Scientist: A loop proline lies beside a charged helix at this site on the alkaline-shock protein from Chloroflexota. The target sequence, possibly a single domain, is: MSERLGTVRISSQVLATIARLATLAVPGVLRMYRDLSSGMDRLWKGRGAGDGIRVEVIDDAVLVDIAVIVAHEVNIYEVGCEIQARVSRAIKDMVGMPVLAVNVHVENVESAPTNE

The starting antibody Fv is: VH: QITLKESGPTLVKPTQTLTLTCTVSGFSLTDAMIHWIRQPPGKALEWLGVISTSGGKSYNAAFMSRLTITKDNSKNQVVLTMNNMDPVDTATYYCAREDLLLMSLEYWGQGTLVTVSS VL: DIQMTQSPSSLSASVGDRVTITCKASQDIFLFLAWYQQKPGKAPKLLIYDGSKRATGVPDRFSGSGYGTDFTFTISSLQPEDIATYFCQQTLRPPWTFGQGTKLEIK

A model of the two together, with the target as the first chain:
Amino acid sequence: MSERLGTVRISSQVLATIARLATLAVPGVLRMYRDLSSGMDRLWKGRGAGDGIRVEVIDDAVLVDIAVIVAHEVNIYEVGCEIQARVSRAIKDMVGMPVLAVNVHVENVESAPTNE
Amino acid sequence: QITLKESGPTLVKPTQTLTLTCTVSGFSLTDAMIHWIRQPPGKALEWLGVISTSGGKSYNAAFMSRLTITKDNSKNQVVLTMNNMDPVDTATYYCAREDLLLMSLEYWGQGTLVTVSS
Amino acid sequence: DIQMTQSPSSLSASVGDRVTITCKASQDIFLFLAWYQQKPGKAPKLLIYDGSKRATGVPDRFSGSGYGTDFTFTISSLQPEDIATYFCQQTLRPPWTFGQGTKLEIK
């Protein structure tokens, strides 16, 4: 490092915002899962979570847990892989931090809105 | 090595349905997303929609009521169907591959001009 | 929808000139912007992704910068083969909208 002046600290809220936007960009993701159980929602919020996202920073690496509702006709495994790839890329590109894991929880499936 | 090619009619009449096929080579449709983009003569690129590896779809809301994208992984084909064509839909239609590492459209087909006229 | 506005709509420059094109997003798109070159009668070609990274095989004279809503594309020394229309595209979320384009001509 030729210009190391210190460290840039990125808030978990910014990381969660990036992860949520990247997740919602994946075709077949209908929305984030919002757990109506206050117990689960509070647990997620206590770790920089909210609205179906939990982010944790461990030794300058990022761990993300994501809960979603997807269209019933998609391959669930493939949509999970697409979320993982897009979120990992978004975090690495914006912040330059390694991503330890992107854990995707498909909580429900629903009919997608038709174009008719 | 990676190629995409659009095929289908070059002339359609108003109210008819347009069907275009994007045939891909050098990769599997289980590994990449395919976008459809059009460009009216002398005008800007318009994003129409995408089909992902999972079969998930997103459409531009302006075209959503008359646009369908489907694919057949075993045939390496992605199909665009657009109902109720109008002369303003005259454009060159492209299919393009989204590279997940770039999150951008690195590979494009050559495009096919579709003219809508009586 | 995120609207992308390019400036200028057209421009003329001489070989060797530094050329700058700007793109403004209606919402924060962070670094998620791509630049494409389109020569007459051809499909667009990706030049820049993630706001600033050159795609494979793209000459060093092409560069991009910006973050948030304001992005800049630069050709450091214009060459005759750079006559084209240049488009930006936001790559954050659908619909993945394009700018209206900037037509570049040689004086």
């Amino acid at each position: 490092m030729s210009e190391r002046l210190g460290t840039v600290r990125i808030s978990s809220q910014v990381l969660a915002t990036i992860a949520r936007l990247a997740t919602l960009a994946v075709p077949g993701v209908l929305r984030m899962y919002r757990d109506l159980s206050s117990g689960m929602d509070r647990l997620w919020k206590g770790r920089g979570a909210g609205d179906g996202i939990r982010v944790e920073v461990i030794d300058d690496a990022v761990l993300v847990d994501i809960a979603v509702i997807v269209a019933h006709e998609v391959n669930i495994y493939e949509v999970g892989c697409e979320i993982q790839a897009r979120v990992s890329r978004a975090i690495k590109d914006m912040v330059g931090m390694p991503v330890l894991a992107v854990n995707v929880h498909v909580e429900n499936v629903e009919s997608a809105p038709t174009n008719e | 090595q990676i190629t995409l090619k659009e095929s289908g009619p070059t002339l359609v009449k108003p109210t008819q349905t347009l069907t275009l096929t994007c045939t891909v080579s050098g990769f599997s449709l289980t590994d990449a997303m395919i976008h459809w983009i059009r460009q009216p003569p002398g005008k800007a690129l318009e994003w129409l929609g995408v089909i992902s590896t999972s079969g998930g779809k997103s459409y531009n809301a302006a075209f959503m009521s008359r646009l369908t994208i489907t694919k057949d992984n075993s045939k390496n084909q992605v199909v665009l169907t657009m109902n109720n064509m109008d002369p303003v839909d005259t454009a060159t239609y492209y299919c393009a591959r989204e590279d997940l590492l770039l999150m951008s459209l690195e590979y494009w087909g050559q495009g096919t001009l579709v003219t809508v006229s009586s | 929808d995120i609207q992308m506005t390019q400036s200028p709509s057209s421009l003329s420059a001489s070989v060797g000139d530094r050329v700058t094109i700007t793109c403004k997003a209606s919402q924060d798109i962070f670094l998620f912007l791509a630049w494409y070159q389109q020569k007459p009668g051809k499909a667009p070609k990706l030049l820049i992704y993630d706001g600033s990274k050159r795609a494979t095989g793209v000459p060093d004279r092409f560069s991009g910068s910006g973050y948030g809503t304001d992005f800049t594309f630069t050709i450091s020394s214009l060459q005759p083969e750079d006559i084209a229309t240049y488009f930006c595209q936001q790559t954050l979320r659908p619909p993945w909208t394009f700018g209206q384009g900037t037509k570049l001509e040689i004086k």

Colleague: All structures and outcomes here are computed, with nothing measured. Numbering is sequential along each chain. I call antibody residues heavy or light; the rest, like that proline, Pro27, are the target's.

Scientist: Would tyrosine in place of heavy Gly56 compromise the hold on the target?

Colleague: Yes, severely, the prediction says. The glycine, in CDR-H2, just grazes Pro27, Gly28 and Val74, and the variant has no reliable pose. There is probably no room for a ring, so glycine stays.

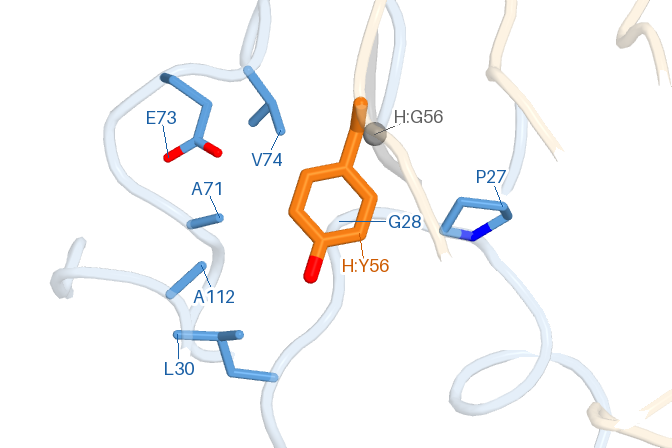
Tyrosine in place of heavy Gly56 near Pro27, Gly28 and Val74, with the old residue gray, the new orange and the target's blue. Here and below, any dashes link polar atoms that lie close in one sampled model; the text counts only contacts that most of the models share.

Scientist: How does leucine in place of heavy Lys57, with tryptophan in place of heavy Leu101, fare?

Colleague: About equally in the model. Leucine skims Pro27 and Gly28 as lysine does. Tryptophan keeps the backbone hydrogen bond to Arg89 and adds packing on Ala85, but without evident gain, so the starting design remains the current lead.

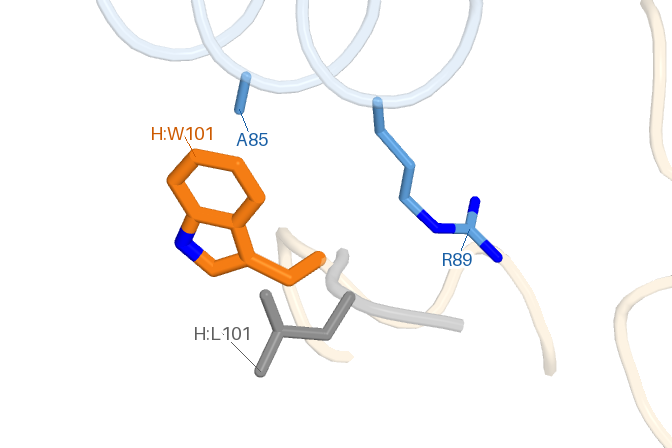
Tryptophan in place of heavy Leu101, with Ala85 and Arg89.

Scientist: True or false: isoleucine in place of heavy Thr53, with proline in place of heavy Met103, favors binding.

Colleague: True, by prediction, and both replacements enter the current lead. Isoleucine gives up threonine's side-chain hydrogen bond to Glu82, keeps the backbone one, and rests against Glu78 and Glu82, presumably along their nonpolar stems. Proline retains methionine's contact with Arg89, loses Arg86, and may stiffen CDR-H3. Either could supply the gain.

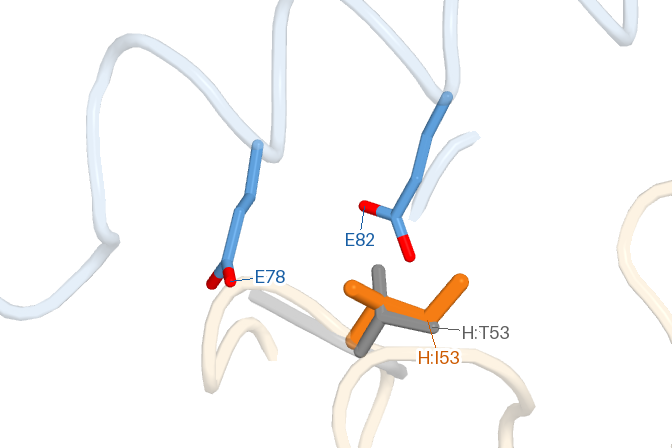
Isoleucine in place of heavy Thr53, with Glu78 and Glu82.

Scientist: Leucine in place of heavy Pro103, with threonine in place of light Leu92: good idea or bad?

Colleague: Bad idea; predicted binding drops. Leucine reaches Arg86 as well as Arg89, but threonine loses a faint touch on Arg86. Heavy Leu100 also leaves Ala85, and light Leu31 leaves Asp93, which may outweigh the added packing.

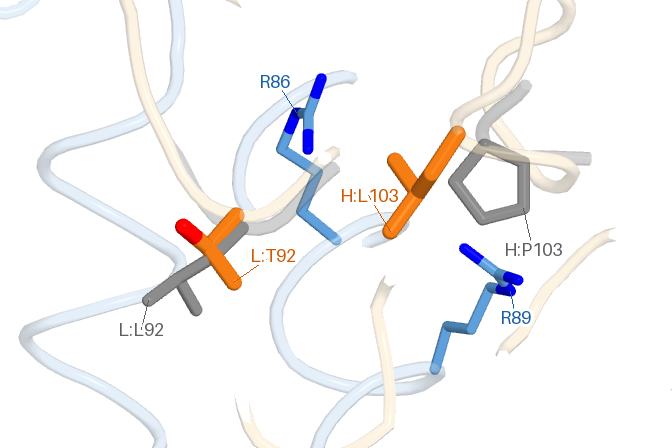
Leucine in place of heavy Pro103 and threonine in place of light Leu92, with Arg86 and Arg89.

Scientist: I wonder how valine in place of heavy Ile53, with alanine in place of light Pro94, affects recognition.

Colleague: Modelled recognition suffers greatly. Valine hardly reaches Glu78 and Glu82 and lacks isoleucine's backbone hydrogen bond, while alanine loses proline's contact with Ala25. Both smaller side chains surrender packing, so I cannot single one out.

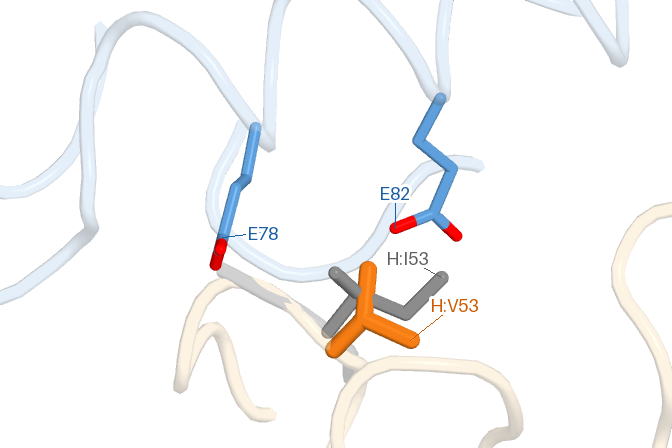
Valine in place of heavy Ile53, with Glu78 and Glu82.

Scientist: So with leucine in place of heavy Ser58, does binding go down?

Colleague: No, it is expected to hold steady. Leucine settles against Pro27, which serine only brushes, but heavy Val50 loses that same proline and heavy Ser54 loses a hydrogen bond to Glu82. It looks like an even trade, and serine stays.

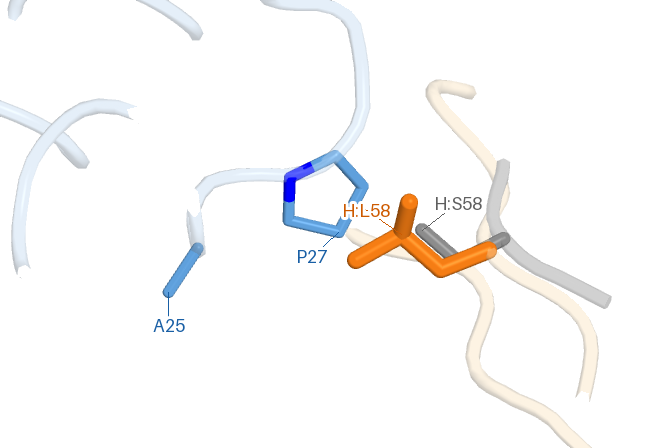
Leucine in place of heavy Ser58, with Ala25 and Pro27.

Scientist: Would aspartate in place of heavy Ser52 loosen the hold?

Colleague: Yes, the computed hold is far weaker. Serine lies against Pro27 and hydrogen-bonds to Glu82. The variant cannot be placed with confidence, but a carboxylate beside Glu82 would plausibly be repelled.

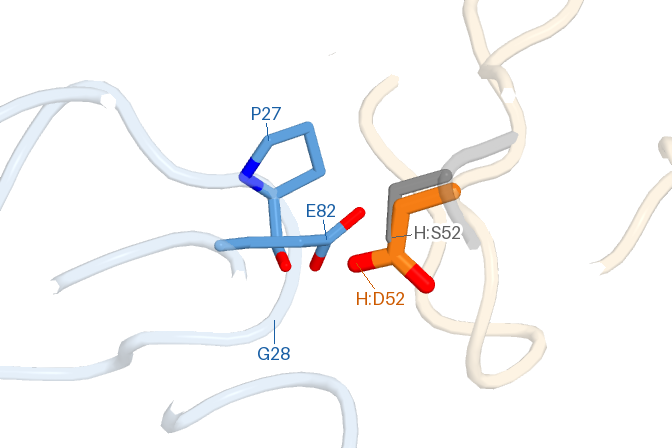
Aspartate in place of heavy Ser52, laid onto the earlier design's pose, with Pro27, Gly28 and Glu82.

Scientist: Briefly, how does arginine in place of heavy Ser52 fare?

Colleague: Far worse in the model, again without a dependable pose. Since the opposite charge also fails, repulsion cannot be the whole story. The space between Pro27 and Glu82 seems to suit a small, neutral hydroxyl.

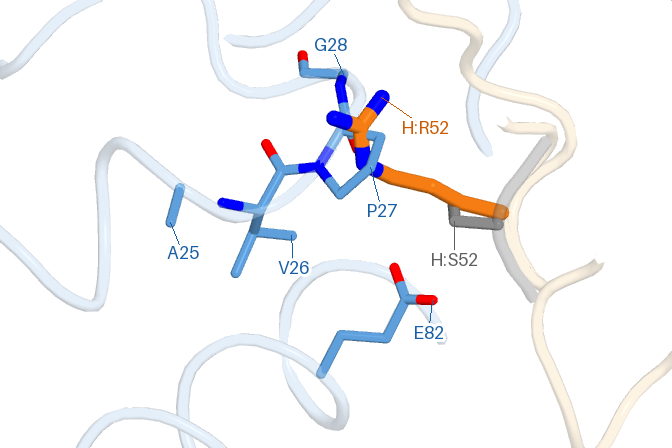
Arginine in place of heavy Ser52, laid onto the earlier design's pose, with Val26, Pro27 and Glu82.

Scientist: True or false: phenylalanine in place of heavy Pro103, with valine in place of light Leu92, favors binding.

Colleague: False; it is predicted to disfavor binding. Phenylalanine adds Arg86 to proline's contact with Arg89, while valine slips away from Arg86. Both trials at this pair of positions remove the proline and shorten the leucine, so either loop shape or lost reach could be responsible.

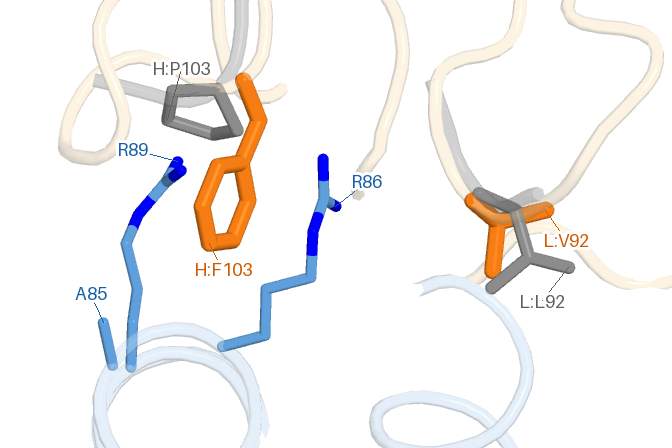
Phenylalanine in place of heavy Pro103 and valine in place of light Leu92, with Ala85, Arg86 and Arg89.

Scientist: Asparagine in place of heavy Ser54: good idea or bad?

Colleague: Bad idea; computed affinity falls. Asparagine preserves serine's contacts with Asn75, Glu78, Val79 and Glu82, adding Val74 and a hydrogen bond to Pro27's backbone. However, heavy Ser52 loses its bond to Glu82. Disturbing that neighbor may cost more than the new contacts return.

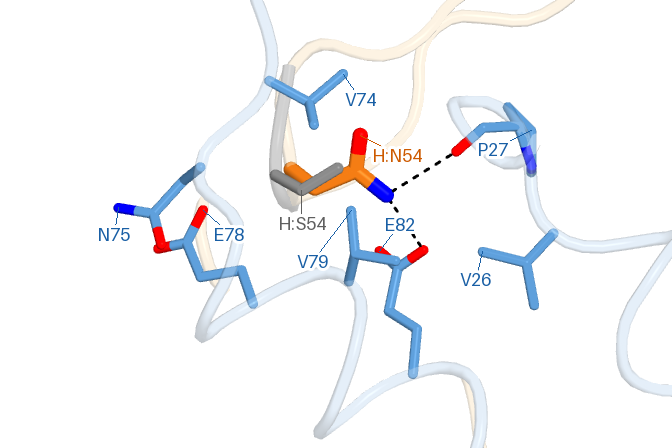
Asparagine in place of heavy Ser54, with Pro27, Val74, Asn75 and Glu82.

Scientist: Help me understand the effect of asparagine in place of heavy Ser52, with lysine in place of heavy Ile53.

Colleague: Predicted recognition suffers badly, and no trustworthy pose emerges. Both serine's hydroxyl at Glu82 and the isoleucine against Glu78 and Glu82 are removed. This fits a need for serine, though lysine may contribute too.

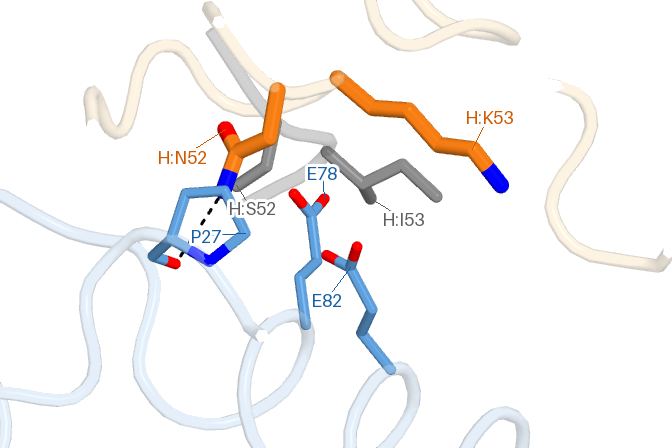
Asparagine in place of heavy Ser52 and lysine in place of heavy Ile53, with Pro27, Glu78 and Glu82.

Scientist: If I introduce tyrosine in place of heavy Gly55, does binding drop?

Colleague: No, modelled binding holds steady. Either residue only grazes Glu73 and Val74, so the ring apparently finds room but little to grip. The current lead keeps glycine.

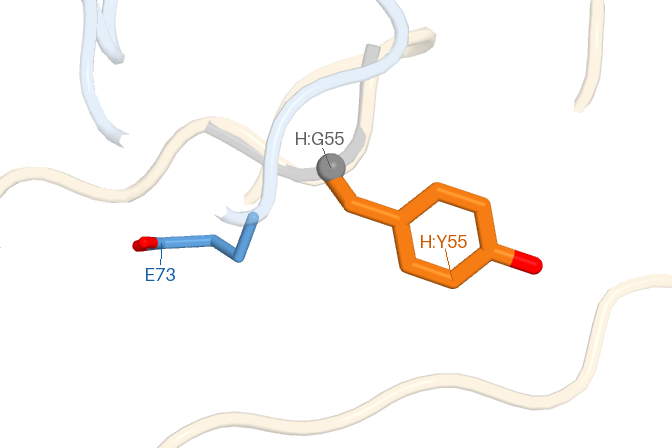
Tyrosine in place of heavy Gly55, with Glu73.

Scientist: Would lysine in place of heavy Ser58 compromise the hold?

Colleague: Unlikely; the predicted hold stays about the same. Where serine skims Pro27, lysine lies along Ala25 and Pro27 and hydrogen-bonds to Leu24's backbone, though light Phe32 loses Met94. As with leucine, extra contacts here bring no clear benefit, and serine remains.

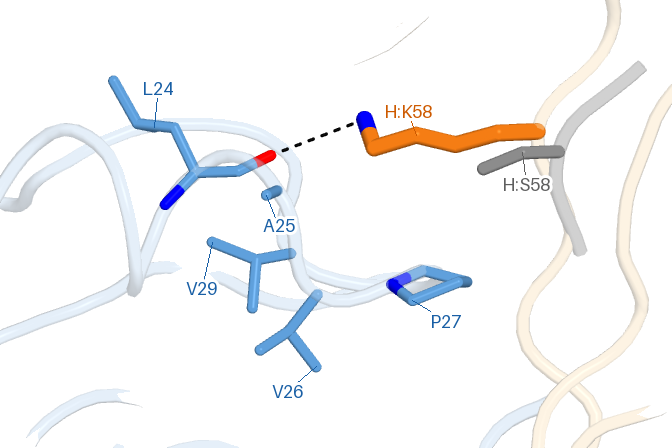
Lysine in place of heavy Ser58, with Leu24, Ala25 and Pro27.

Scientist: How does glutamate in place of heavy Leu100, with tryptophan in place of light Phe30, compare with the current lead?

Colleague: It fares far worse computationally, with no convincing pose. Leucine rests on Glu82 and Ala85, and phenylalanine on Leu21 and Met94. Glutamate might repel Glu82, or tryptophan might overcrowd the hydrophobic patch; this trial cannot separate them.

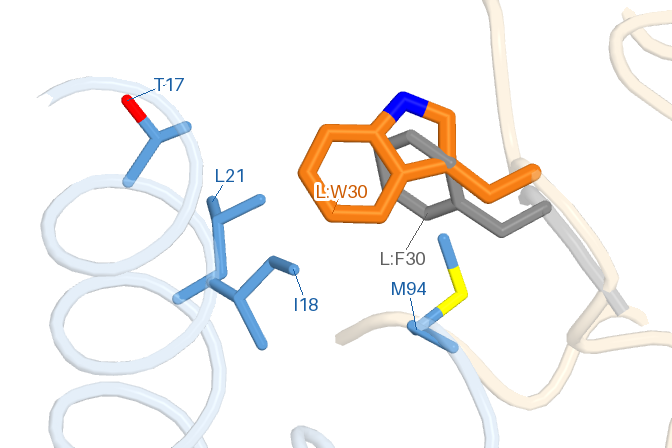
Tryptophan in place of light Phe30, with Thr17, Ile18, Leu21 and Met94.

Scientist: True or false: glutamate in place of heavy Leu101 favors binding.

Colleague: True in the model, and it joins the current lead. Like leucine, glutamate only brushes Arg89, so direct contacts explain little, although opposite charges can attract at a distance. Elsewhere, heavy Lys57 gains a salt bridge to Glu73, while light Lys53 loses one to Asp93.

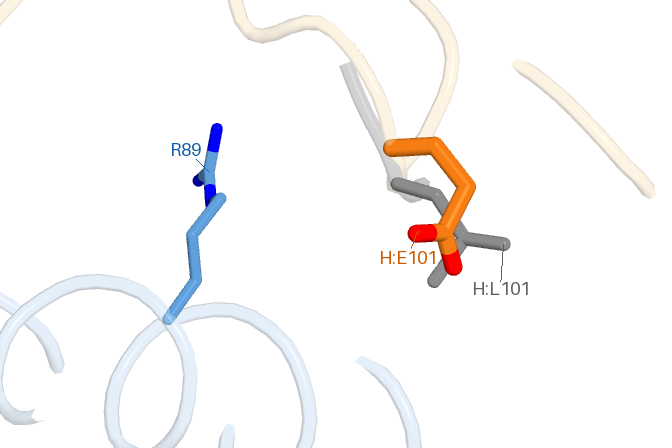
Glutamate in place of heavy Leu101, with Arg89.

Scientist: Tryptophan in place of heavy Met33: good idea or bad?

Colleague: Good idea; predicted affinity rises, and the replacement is kept. Methionine, in CDR-H1, packs against Pro27 alone. Tryptophan spans Val26, Pro27 and Arg86 and hydrogen-bonds to Glu82, so its broad ring and NH seem suited to bridging loop and helix. Salt bridges also form from light Asp50 to Arg89 and from light Lys53 to Asp93.

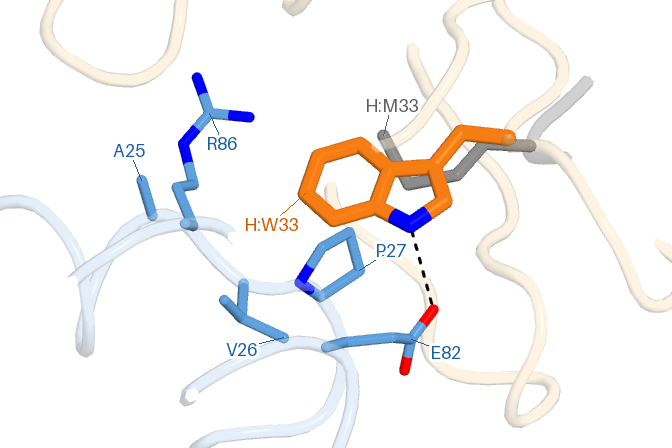
Tryptophan in place of heavy Met33, with Val26, Pro27, Glu82 and Arg86.

Scientist: I wonder what isoleucine in place of heavy Asp99 does to recognition.

Colleague: Computed recognition looks essentially the same. Neither residue makes lasting contact with the target, which probably explains the indifference. Aspartate stays.

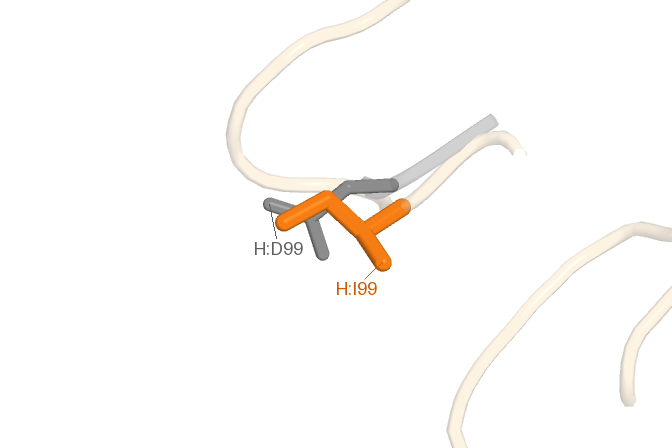
Isoleucine in place of heavy Asp99, with no target residue close enough to draw.

Scientist: Which design comes out best overall?

Colleague: The one carrying heavy Trp33, Ile53, Glu101 and Pro103, predicted to bind far better than the start, with a confidently modelled interface: VH: QITLKESGPTLVKPTQTLTLTCTVSGFSLTDAWIHWIRQPPGKALEWLGVISISGGKSYNAAFMSRLTITKDNSKNQVVLTMNNMDPVDTATYYCAREDLELPSLEYWGQGTLVTVSS VL: DIQMTQSPSSLSASVGDRVTITCKASQDIFLFLAWYQQKPGKAPKLLIYDGSKRATGVPDRFSGSGYGTDFTFTISSLQPEDIATYFCQQTLRPPWTFGQGTKLEIK

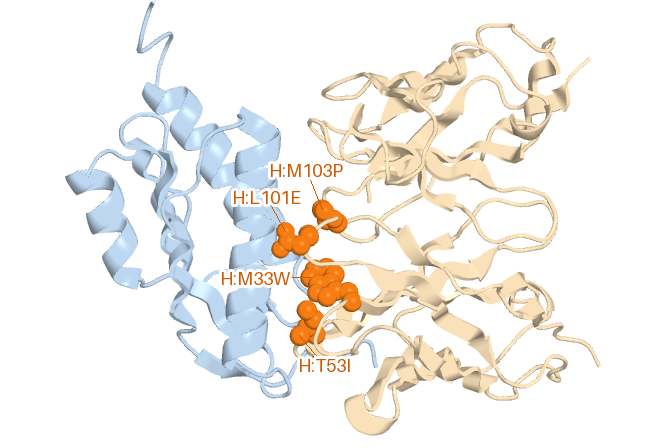
The final complex, with the target pale blue, the binder pale orange and side chains that differ from the start as orange spheres.

Scientist: So what does this target want from a binder?

Colleague: The predictions favor a close fit around Pro27 and Glu82: a broad aromatic hydrogen-bond donor at heavy 33, and small hydroxyl side chains at heavy 52 and 54. Near Arg86 and Arg89 they favor acids, with heavy Glu101 joining the salt-bridging heavy Glu98 and light Asp50. Heavy Ile53 and heavy Pro103 are favored as a pair. Light Phe30, Phe32, Leu92 and Pro94 supply nonpolar cover for the target's Leu21, Ala25, Ala90 and Met94.

They argue against bulk at heavy 56, a larger or charged residue at heavy 52, and asparagine at heavy 54. Paired replacements also caution against shrinking heavy 53, light 92 or light 94, enlarging heavy Pro103 or light Phe30, and putting an acid at heavy 100. Added contacts alone do not ensure better predicted binding, especially when a neighbor loses its own.